Engineer: The target is an Fe2OG dioxygenase domain-containing protein from Pseudoalteromonas. Target sequence: MDGNSKVFNTDTGNLLPDELPADMFHYQLQALSADKATQLYHYLRDNLAWQQPSIHVFGKWHPIPRLQAYIGDPESAYEYSKQVFSPMPWPEPLARMRERLNNQLGCKFNAVLVNYYRNGLDSMGWHADDEPELGAQPTIASLSLGALRKFKLRHKHSRVVTDVPLRHGSLLIMKGQSQQHFEHSLPKQRKVTQGRINLTFRHIDASLL
The binder is a 65-residue minibinder. Starting sequence: MSEESEDDKEDDEEDEREEKYYLKELEKIKKDPKYLAKYEEALKNKQFTKFETLMYFVEELEKLQ

In silico complex, binder last:
């Protein structure tokens, strides 16, 4: 990680479409240099203990259409359906990135969900990051590595969709009322053959678990 | 146009058609209390998005019919 790079958006780095509210979304094209982003991509791909949870429906098991790893401080462990989902310990590069993001954004990120889309057939359906443990107005920092994928934002009321190309080494900040008013997805892109890794930094409020 | 490929537009159009199809099938599920209860139980899995759960639920329901 480059210790002197700014991590969050500046006036010269914001490439978001004008229709997206600036108090909810900021996008920084080169939060990491291409070389540093590539080094991090390979490190994460090769070193994280990737999981692929499944859902049981009518006697059949269906895996999520992606791989994932959950990393965080111990207080970010959570339980549902009688299972405890404990985070993995912070690898050194991600611990440093968390510290830099926290300092630069004034945040208290204590967990990161890492999603690995092996190719364009892997995807994530429409959702918001609106779980109670994230608080009413969470700030989410989303770092993209690898293949360019089309991230879609949709206003919940107007249903207007905005495409944001999530480029290698870029950082998207979702903040304010973003999760109250918008949902997002990463749809399939059949022509994309290379992998993408996304790091979604968040703050888990253990008192709300 | 040069900023968005024809393949990307086709993927977007398919994504929109798929969502419309599954939301229409959701209305059928809501009208059957037994299937609605099973669907609501499946929605408890927070590792899946609601749309992903709907997709798999509809796919398996179609195989039973």
């Amino acid at each position: 990680m480059d210790g002197n790079s700014k991590v969050f958006n500046t006036d010269t780095g914001n490439l978001l479409p004008d229709e997206l509210p600036a108090d909810m979304f900021h996008y920084q094209l080169q939060a990491l240099s291409a070389d540093k982003a590539t080094q991090l991509y390979h490190y994460l791909r090769d070193n994280l203990a990737w999981q692929q949870p499944s859902i049981h429906v009518f006697g059949k098991w269906h895996p999520i259409p992606r791989l994932q790893a959950y990393i965080g401080d111990p207080e970010s462990a959570y339980e549902y359906s009688k299972q405890v989902f404990s985070p993995m310990p912070w690898p050194e590069p991600l611990a440093r990135m968390r510290e830099r993001l926290n300092n630069q954004l004034g945040c208290k990120f204590n967990a990161v969900l890492v999603n690995y889309y092996r190719n364009g057939l892997d995807s994530m359906g429409w959702h918001a990051d609106d779980e109670p443990e994230l608080g009413a107005q969470p700030t989410i920092a989303s770092l993209s590595l690898g293949a360019l994928r089309k991230f879609k934002l949709r206003h919940k009321h107007s249903r207007v969709v905005t495409d944001v190309p999530l480029r290698h080494g870029s950082l998207l900040i979702m903040k304010g009322q973003s999760q109250q008013h918008f949902e997002h997805s990463l749809p399939k892109q059949r022509k994309v053959t290379q992998g993408r890794i996304n790091l979604t930094f968040r703050h888990i409020d253990a008192s709300l678990l | 146009m040069s900023e968005e490929s024809e393949d990307d537009k086709e993927d977007d159009e398919e994504d929109e058609r798929e969502e419309k199809y599954y939301l229409k099938e959701l209305e059928k599920i809501k009208k059957d209390p037994k299937y609605l209860a099973k669907y609501e139980e499946a929605l408890k899995n927070k590792q899946f998005t609601k749309f992903e759960t709907l997709m798999y639920f509809v796919e398996e329901l179609e195989k039973l019919q």
Every structure here is a computed model, and every statement about binding is a prediction, not a measurement. First, E19->F + T49->S + F57->R on the starting design. Is it correct to say that this variant outperforms it in predicted binding?

Analyst: Incorrect; it is predicted to underperform badly, so the starting design stays the best design so far. E19, on the binder's first helix, forms salt bridges with the target's R154 and R159; F19 only lies against them and W126. T49, in the loop before helix 3, touches the target's M124, G125 and H127, while S49 keeps only H127. F57, on helix 3, rests on the target's V57 and F58, and R57 finds no stable partner. The whole binder also shifts. Swapping a nonpolar ring for a charge at a nonpolar contact may contribute, but the three swaps can't be separated.

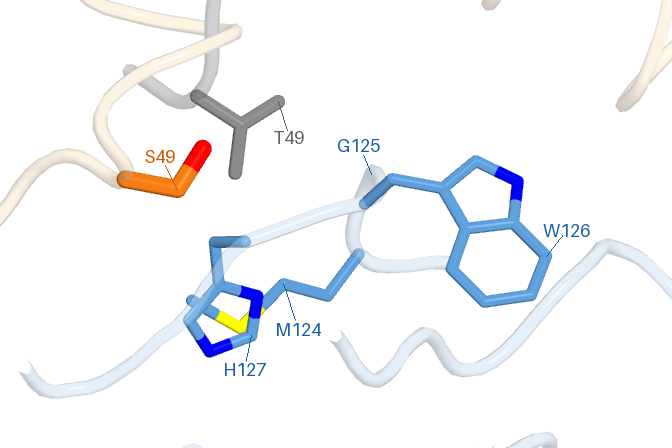
T49->S in close-up, with the old side chain gray, the new one orange and the target's M124, G125, W126 and H127 blue. These views use one predicted model apiece and draw its polar contacts as dashes; the text counts only contacts that most of the models share.

Engineer: Next, Y35->L alone, on helix 2. In the model, does it tighten or loosen the complex?

Analyst: Neither; predicted binding is about the same, and the starting design is kept. Y35 lies against the target's F58, and L35 has no steady contact at all. The likely inference is that this one contact contributes little, since several other binder side chains also touch F58.

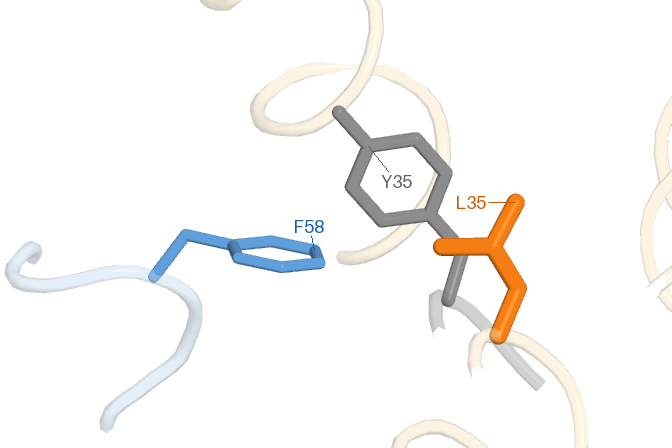
Y35->L in close-up, beside the target's F58.

Engineer: How would binding shift if the binder took on E19->L, this time with no other swap?

Analyst: It would probably not shift, so nothing is carried forward. The salt bridges from E19 to the target's R154 and R159 disappear, and L19 merely rests on R154. Elsewhere, the binder's K46 gains a salt bridge with E133 and its F51 reaches W126, while D8 loses a hydrogen bond to Q189. Those gains may offset the lost charge pairing.

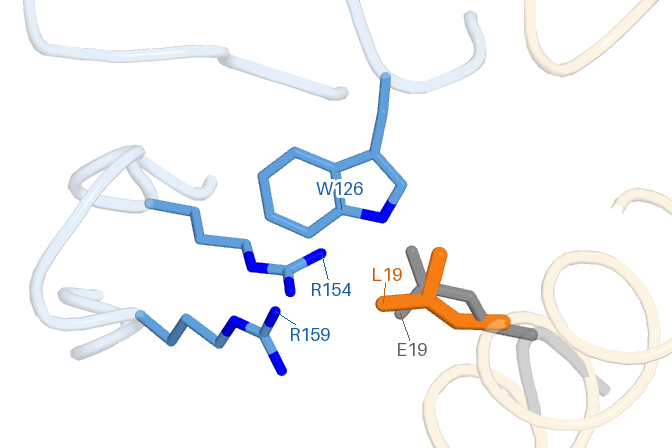
E19->L in close-up, near the target's W126, R154 and R159.

Engineer: F48 sits in the loop before helix 3. Does the F48->M variant bind more tightly or more loosely than the best design so far?

Analyst: Neither; it is predicted to bind about as well, and the starting design remains in place. F48 nestles among the target's P53, S54, I55, P63 and I64. M48 keeps only I55 and I64. Methionine is still nonpolar, which may be why the pocket tolerates it despite the thinner contact.

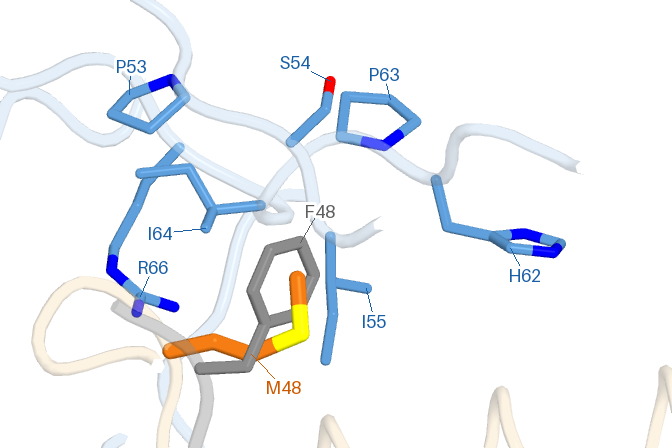
F48->M in close-up, among target residues including P53, I55, P63 and I64.

Engineer: Now K38->I + E52->P + L61->W. Is this variant predicted to bind less well than the best design so far?

Analyst: Yes, the model anticipates a much looser complex, and the variant is dropped. K38 on helix 2 and L61 on helix 3 both touch the target's F58; I38 and W61 do not. E52, near the start of helix 3, makes a salt bridge with R66, a hydrogen bond to the backbone of G125 and contact with P65. P52 makes none of these, and the pose moves. Proline cannot replace glutamate's charge, a plausible part of the loss, though no single swap is isolated.

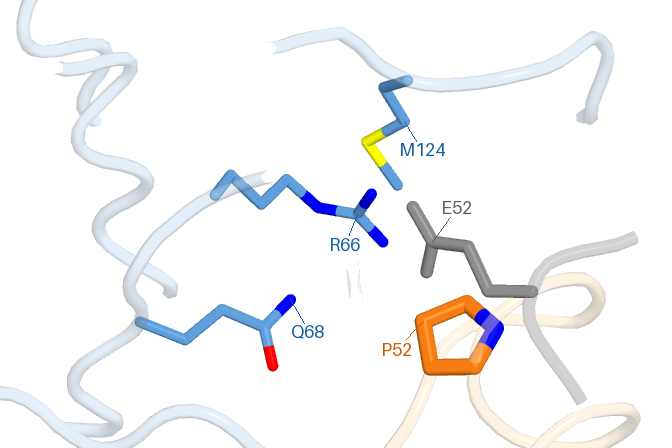
E52->P in close-up, with the old binder laid onto the new pose, near the target's R66, Q68 and M124.

Engineer: Is the predicted effect of Q47->H on affinity positive, negative or null?

Analyst: Positive. This variant becomes the best design so far, so H47 is carried forward. Q47, in the loop before helix 3, touches the target's P53, Y80 and F85, and its side chain hydrogen-bonds to Y80. H47 keeps P53 and F85 but hydrogen-bonds to Q68 instead. Its own backbone still bonds to R66. Nearby, N45 gains a hydrogen bond to the backbone of S54, and K46 gains contact with Y78 and a salt bridge with E133. The new polar contacts around this loop may account for the gain.

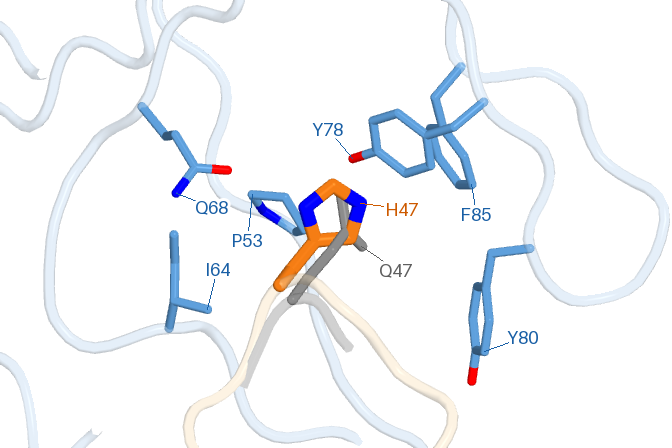
Q47->H in close-up, with the target's P53, I64, Q68, Y78, Y80 and F85.

Engineer: With H47 in place, D7->E on helix 1. Is it correct to say that it outperforms the best design so far?

Analyst: Incorrect; predicted performance is on par, and D7 stays. D7 rests against the target's K191, whereas E7 only grazes R190. The swap keeps the negative charge facing a basic patch, which may be why little changes.

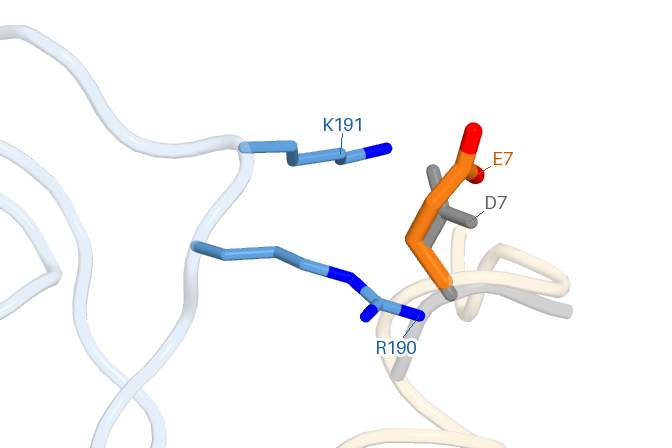
D7->E in close-up, near the target's R190 and K191.

Engineer: K38->F + F48->Y + E60->D. Does this tighten or loosen the modelled complex?

Analyst: It loosens the complex severely, and the H47 design stays the best. F38 still touches the target's F58. Y48 remains in its pocket and adds hydrogen bonds to the backbone of H62, P63 and I64. D60, on helix 3, keeps its bond to H62 but loses contact with V57 and K60. Elsewhere, H47 loses its bond to Q68 and N45 its bond to S54. Those losses fit a weaker modelled complex, but they hardly explain so large a drop, and the contacts don't show which swap is responsible.

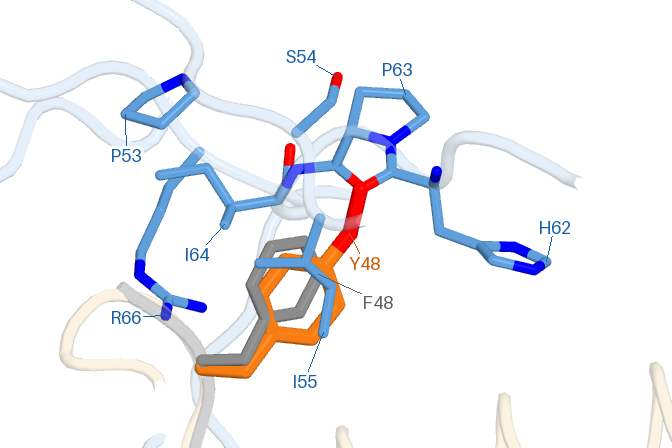
F48->Y in close-up, among target residues including I55, H62, P63 and I64.

Engineer: How would binding shift with D7->E + Y35->D + H47->Q, which puts the original residue back at 47?

Analyst: It would likely weaken, so this variant is not kept. Q47 retains P53 and the backbone bond to R66 but loses F85 and the hydrogen bond to Q68. D35 leaves the target's F58, and E7 only grazes R190 and K191. D7->E alone is predicted to be neutral, so suspicion falls on the other two. Losing H47 is a reasonable suspect, given the predicted gain when it arrived, but Y35->D could share the blame.

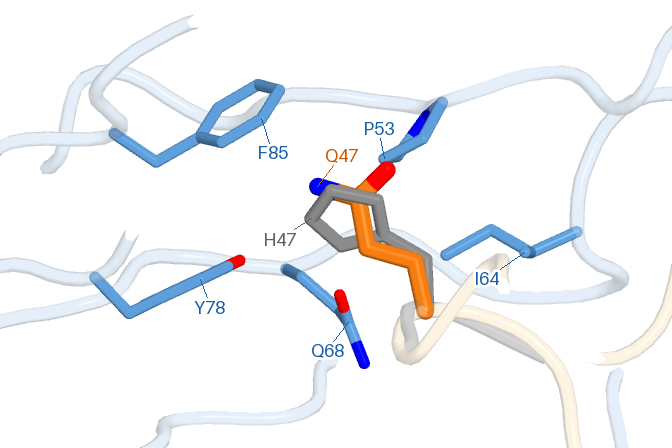
H47->Q in close-up, with the target's P53, I64, Q68, Y78 and F85.

Engineer: D11->E, on helix 1. Does that variant bind more tightly or more loosely than the best design so far?

Analyst: Neither; it is predicted to bind about as well, and D11 stays. D11 has a salt bridge with the target's R190 and a hydrogen bond to that residue's backbone. E11 keeps both and adds a salt bridge with K150. Meanwhile K46 loses Y78 and E133. The preserved negative charge probably explains the tolerance.

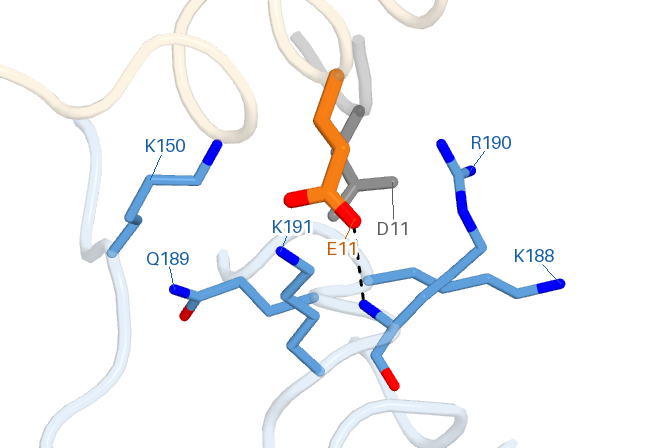
D11->E in close-up, near the target's K150, K188, Q189, R190 and K191.

Engineer: Next, E19->D on helix 1. Does the model predict a loss of affinity against the best design so far?

Analyst: No, comparable binding is anticipated, and E19 is retained. D19 still forms salt bridges with the target's R154 and R159, as expected of another acid. Since E19->L was also predicted neutral on the starting design, these bridges fit the site without being shown to be essential.

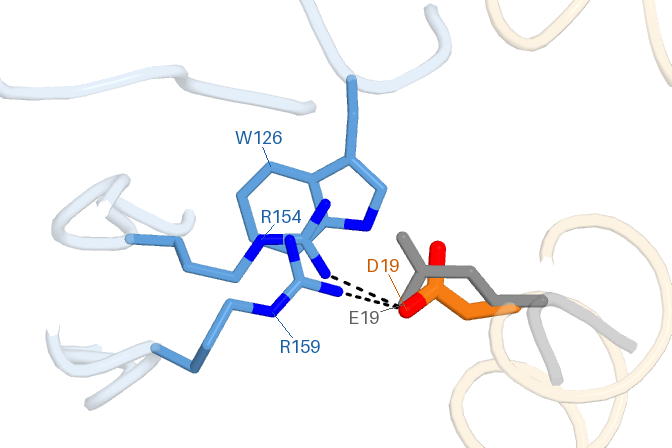
E19->D in close-up, near the target's W126, R154 and R159.

Engineer: Is the predicted effect of H47->T on affinity positive, negative or null?

Analyst: Negative, so H47 stays. T47 touches the target's P53 and I64 and keeps the backbone bond to R66, but it loses F85 and the hydrogen bond to Q68. N45 and K46 also lose their contacts with S54 and Y78. Here position 47 is tested alone. Among the residues tried there, only histidine bonds to Q68, which may be what sets it apart.

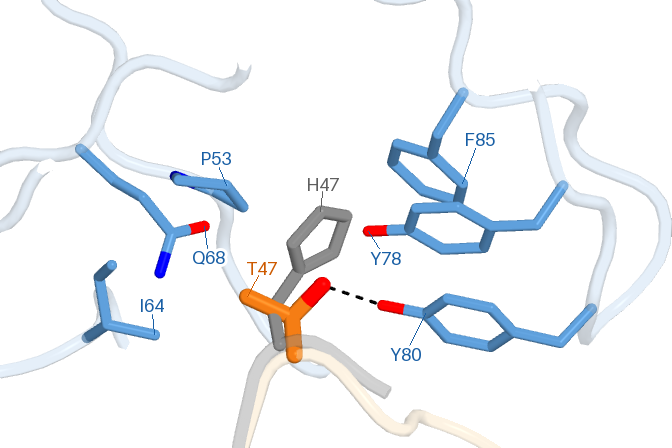
H47->T in close-up, with the target's P53, I64, Q68, Y78, Y80 and F85.

Engineer: D11->Q + A42->N + E52->K. Is it correct to say that this variant outperforms the best design so far?

Analyst: Incorrect; it is predicted to underperform badly and is set aside. The model can't place this variant reliably, so its new contacts can't be read. What is at stake is clear: D11 pairs with the target's R190, E52 pairs with R66, and A42, on helix 2, lightly meets I55. K52 would bring a positive charge towards the positive R66, a likely source of repulsion, but the swaps aren't separated.

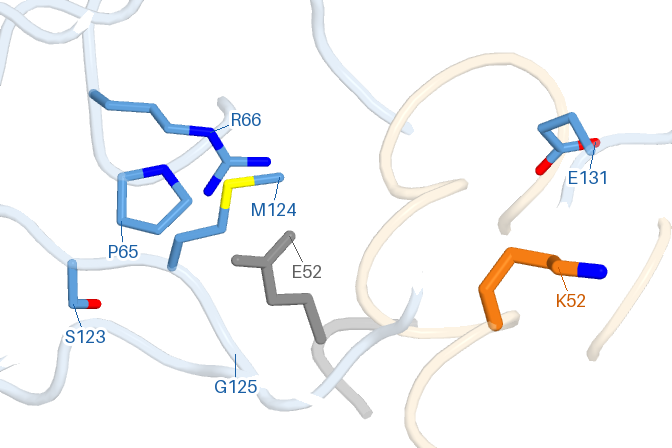
E52->K in close-up, with the variant laid onto the earlier design's pose, near the target's P65, R66, S123, M124, G125 and E131.

Engineer: E10->Q + K46->M + E52->Y. Does it tighten or loosen the modelled complex?

Analyst: It loosens the complex, and the H47 design is still the best. Q10 loses a salt bridge with the target's R190, M46 loses one with E133, and Y52 loses one with R66. In return, M46 gains Y80, and Y52 gains M124 and hydrogen bonds to S123 and M124 while keeping its bond to G125. Losing three charge pairs may outweigh those gains, though their separate shares are unknown.

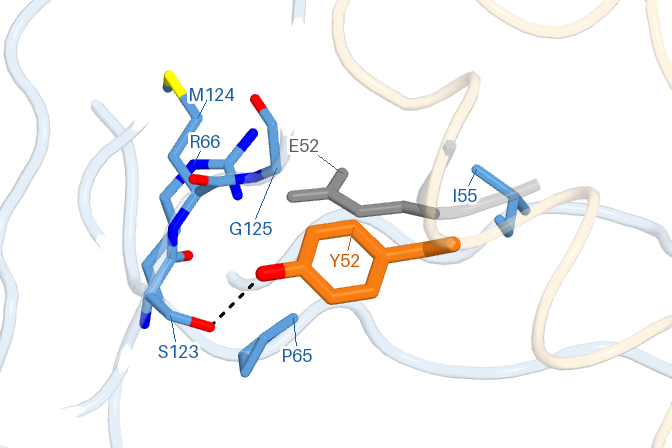
E52->Y in close-up, near the target's I55, P65, R66, S123, M124 and G125.

Engineer: How would binding shift with D7->E + D15->F + A42->L?

Analyst: It would probably strengthen. This variant becomes the best design so far, and all three swaps are carried forward. D15, on helix 1, only grazes the target's P187, while F15 reaches W126, K152 and P187. A42 has a faint touch on I55, while L42 settles against I55 and V57. D7->E was predicted neutral alone, so the added nonpolar contact from F15, L42 or both is the likelier source, though neither is tested singly.

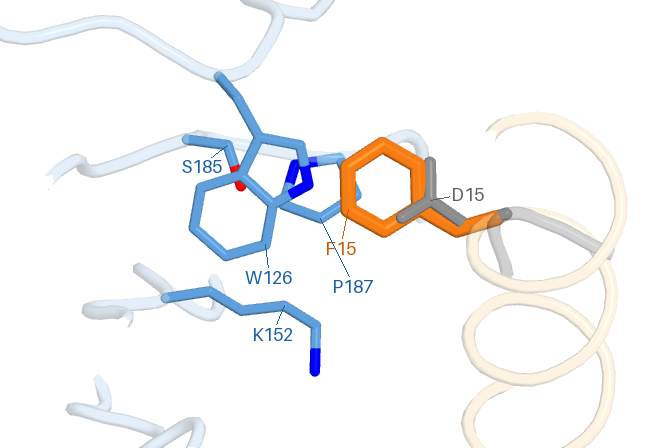
D15->F in close-up, near the target's W126, K152, S185 and P187.

Engineer: On that design, E7->Q + L42->M + E52->P. Does it bind more tightly or more loosely?

Analyst: Far more loosely, by prediction, so the previous design stands. Again the variant has no reliable placement, and its contacts can't be read. The design it starts from has L42 against the target's I55 and V57, and E52 paired with R66 and bonded to the backbone of G125. Loss of the charge at 52 is a plausible contributor, but not an isolated one.

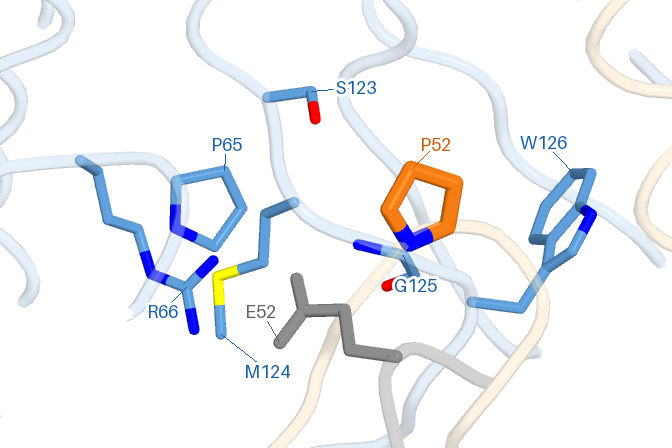
E52->P in close-up, with the variant laid onto the earlier design's pose, near the target's P65, R66, S123, M124, G125 and W126.

Engineer: Which design is best overall, and how does it compare with the start?

Analyst: The one carrying D7->E, D15->F, A42->L and Q47->H. It is predicted to bind far better than the starting design, with a confidently modelled interface. Final sequence: MSEESEEDKEDDEEFEREEKYYLKELEKIKKDPKYLAKYEELLKNKHFTKFETLMYFVEELEKLQ

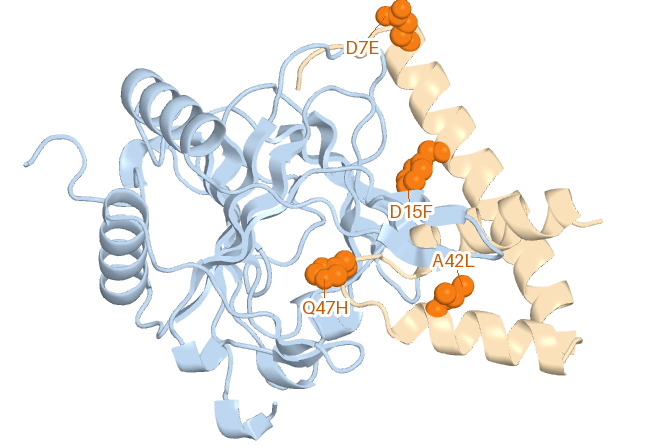
The whole final complex, with the target pale blue, the binder pale orange and the side chains that differ from the start shown as orange spheres.

Engineer: So what does this target want from a binder?

Analyst: The predictions favor an acidic first helix facing the target's basic patch. D11 and D12 pair with R190, K150 and K152, and E19 with R154 and R159. Aspartate and glutamate are interchangeable where tested, at 7, 11 and 19, and even leucine is tolerated at 19.

At 47, they favor histidine over glutamine or threonine, the best-supported lesson here. At 48, a nonpolar side chain suits the pocket around I55 and I64: phenylalanine and methionine are predicted equal, while tyrosine appears only in a failing combination. Phenylalanine at 15 and leucine at 42 look useful for nonpolar contact, but they arrive together.

At 52, keep glutamate, which meets R66 and G125. Every variant replacing it, with proline, lysine or tyrosine, is predicted weaker, though always alongside other swaps. Around F58, Y35 can become leucine without predicted cost, so not every contact there matters. Be wary of putting a charge at 57, or of changing several contact positions at once: the steepest predicted losses all come from triple swaps, which leave the cause unresolved.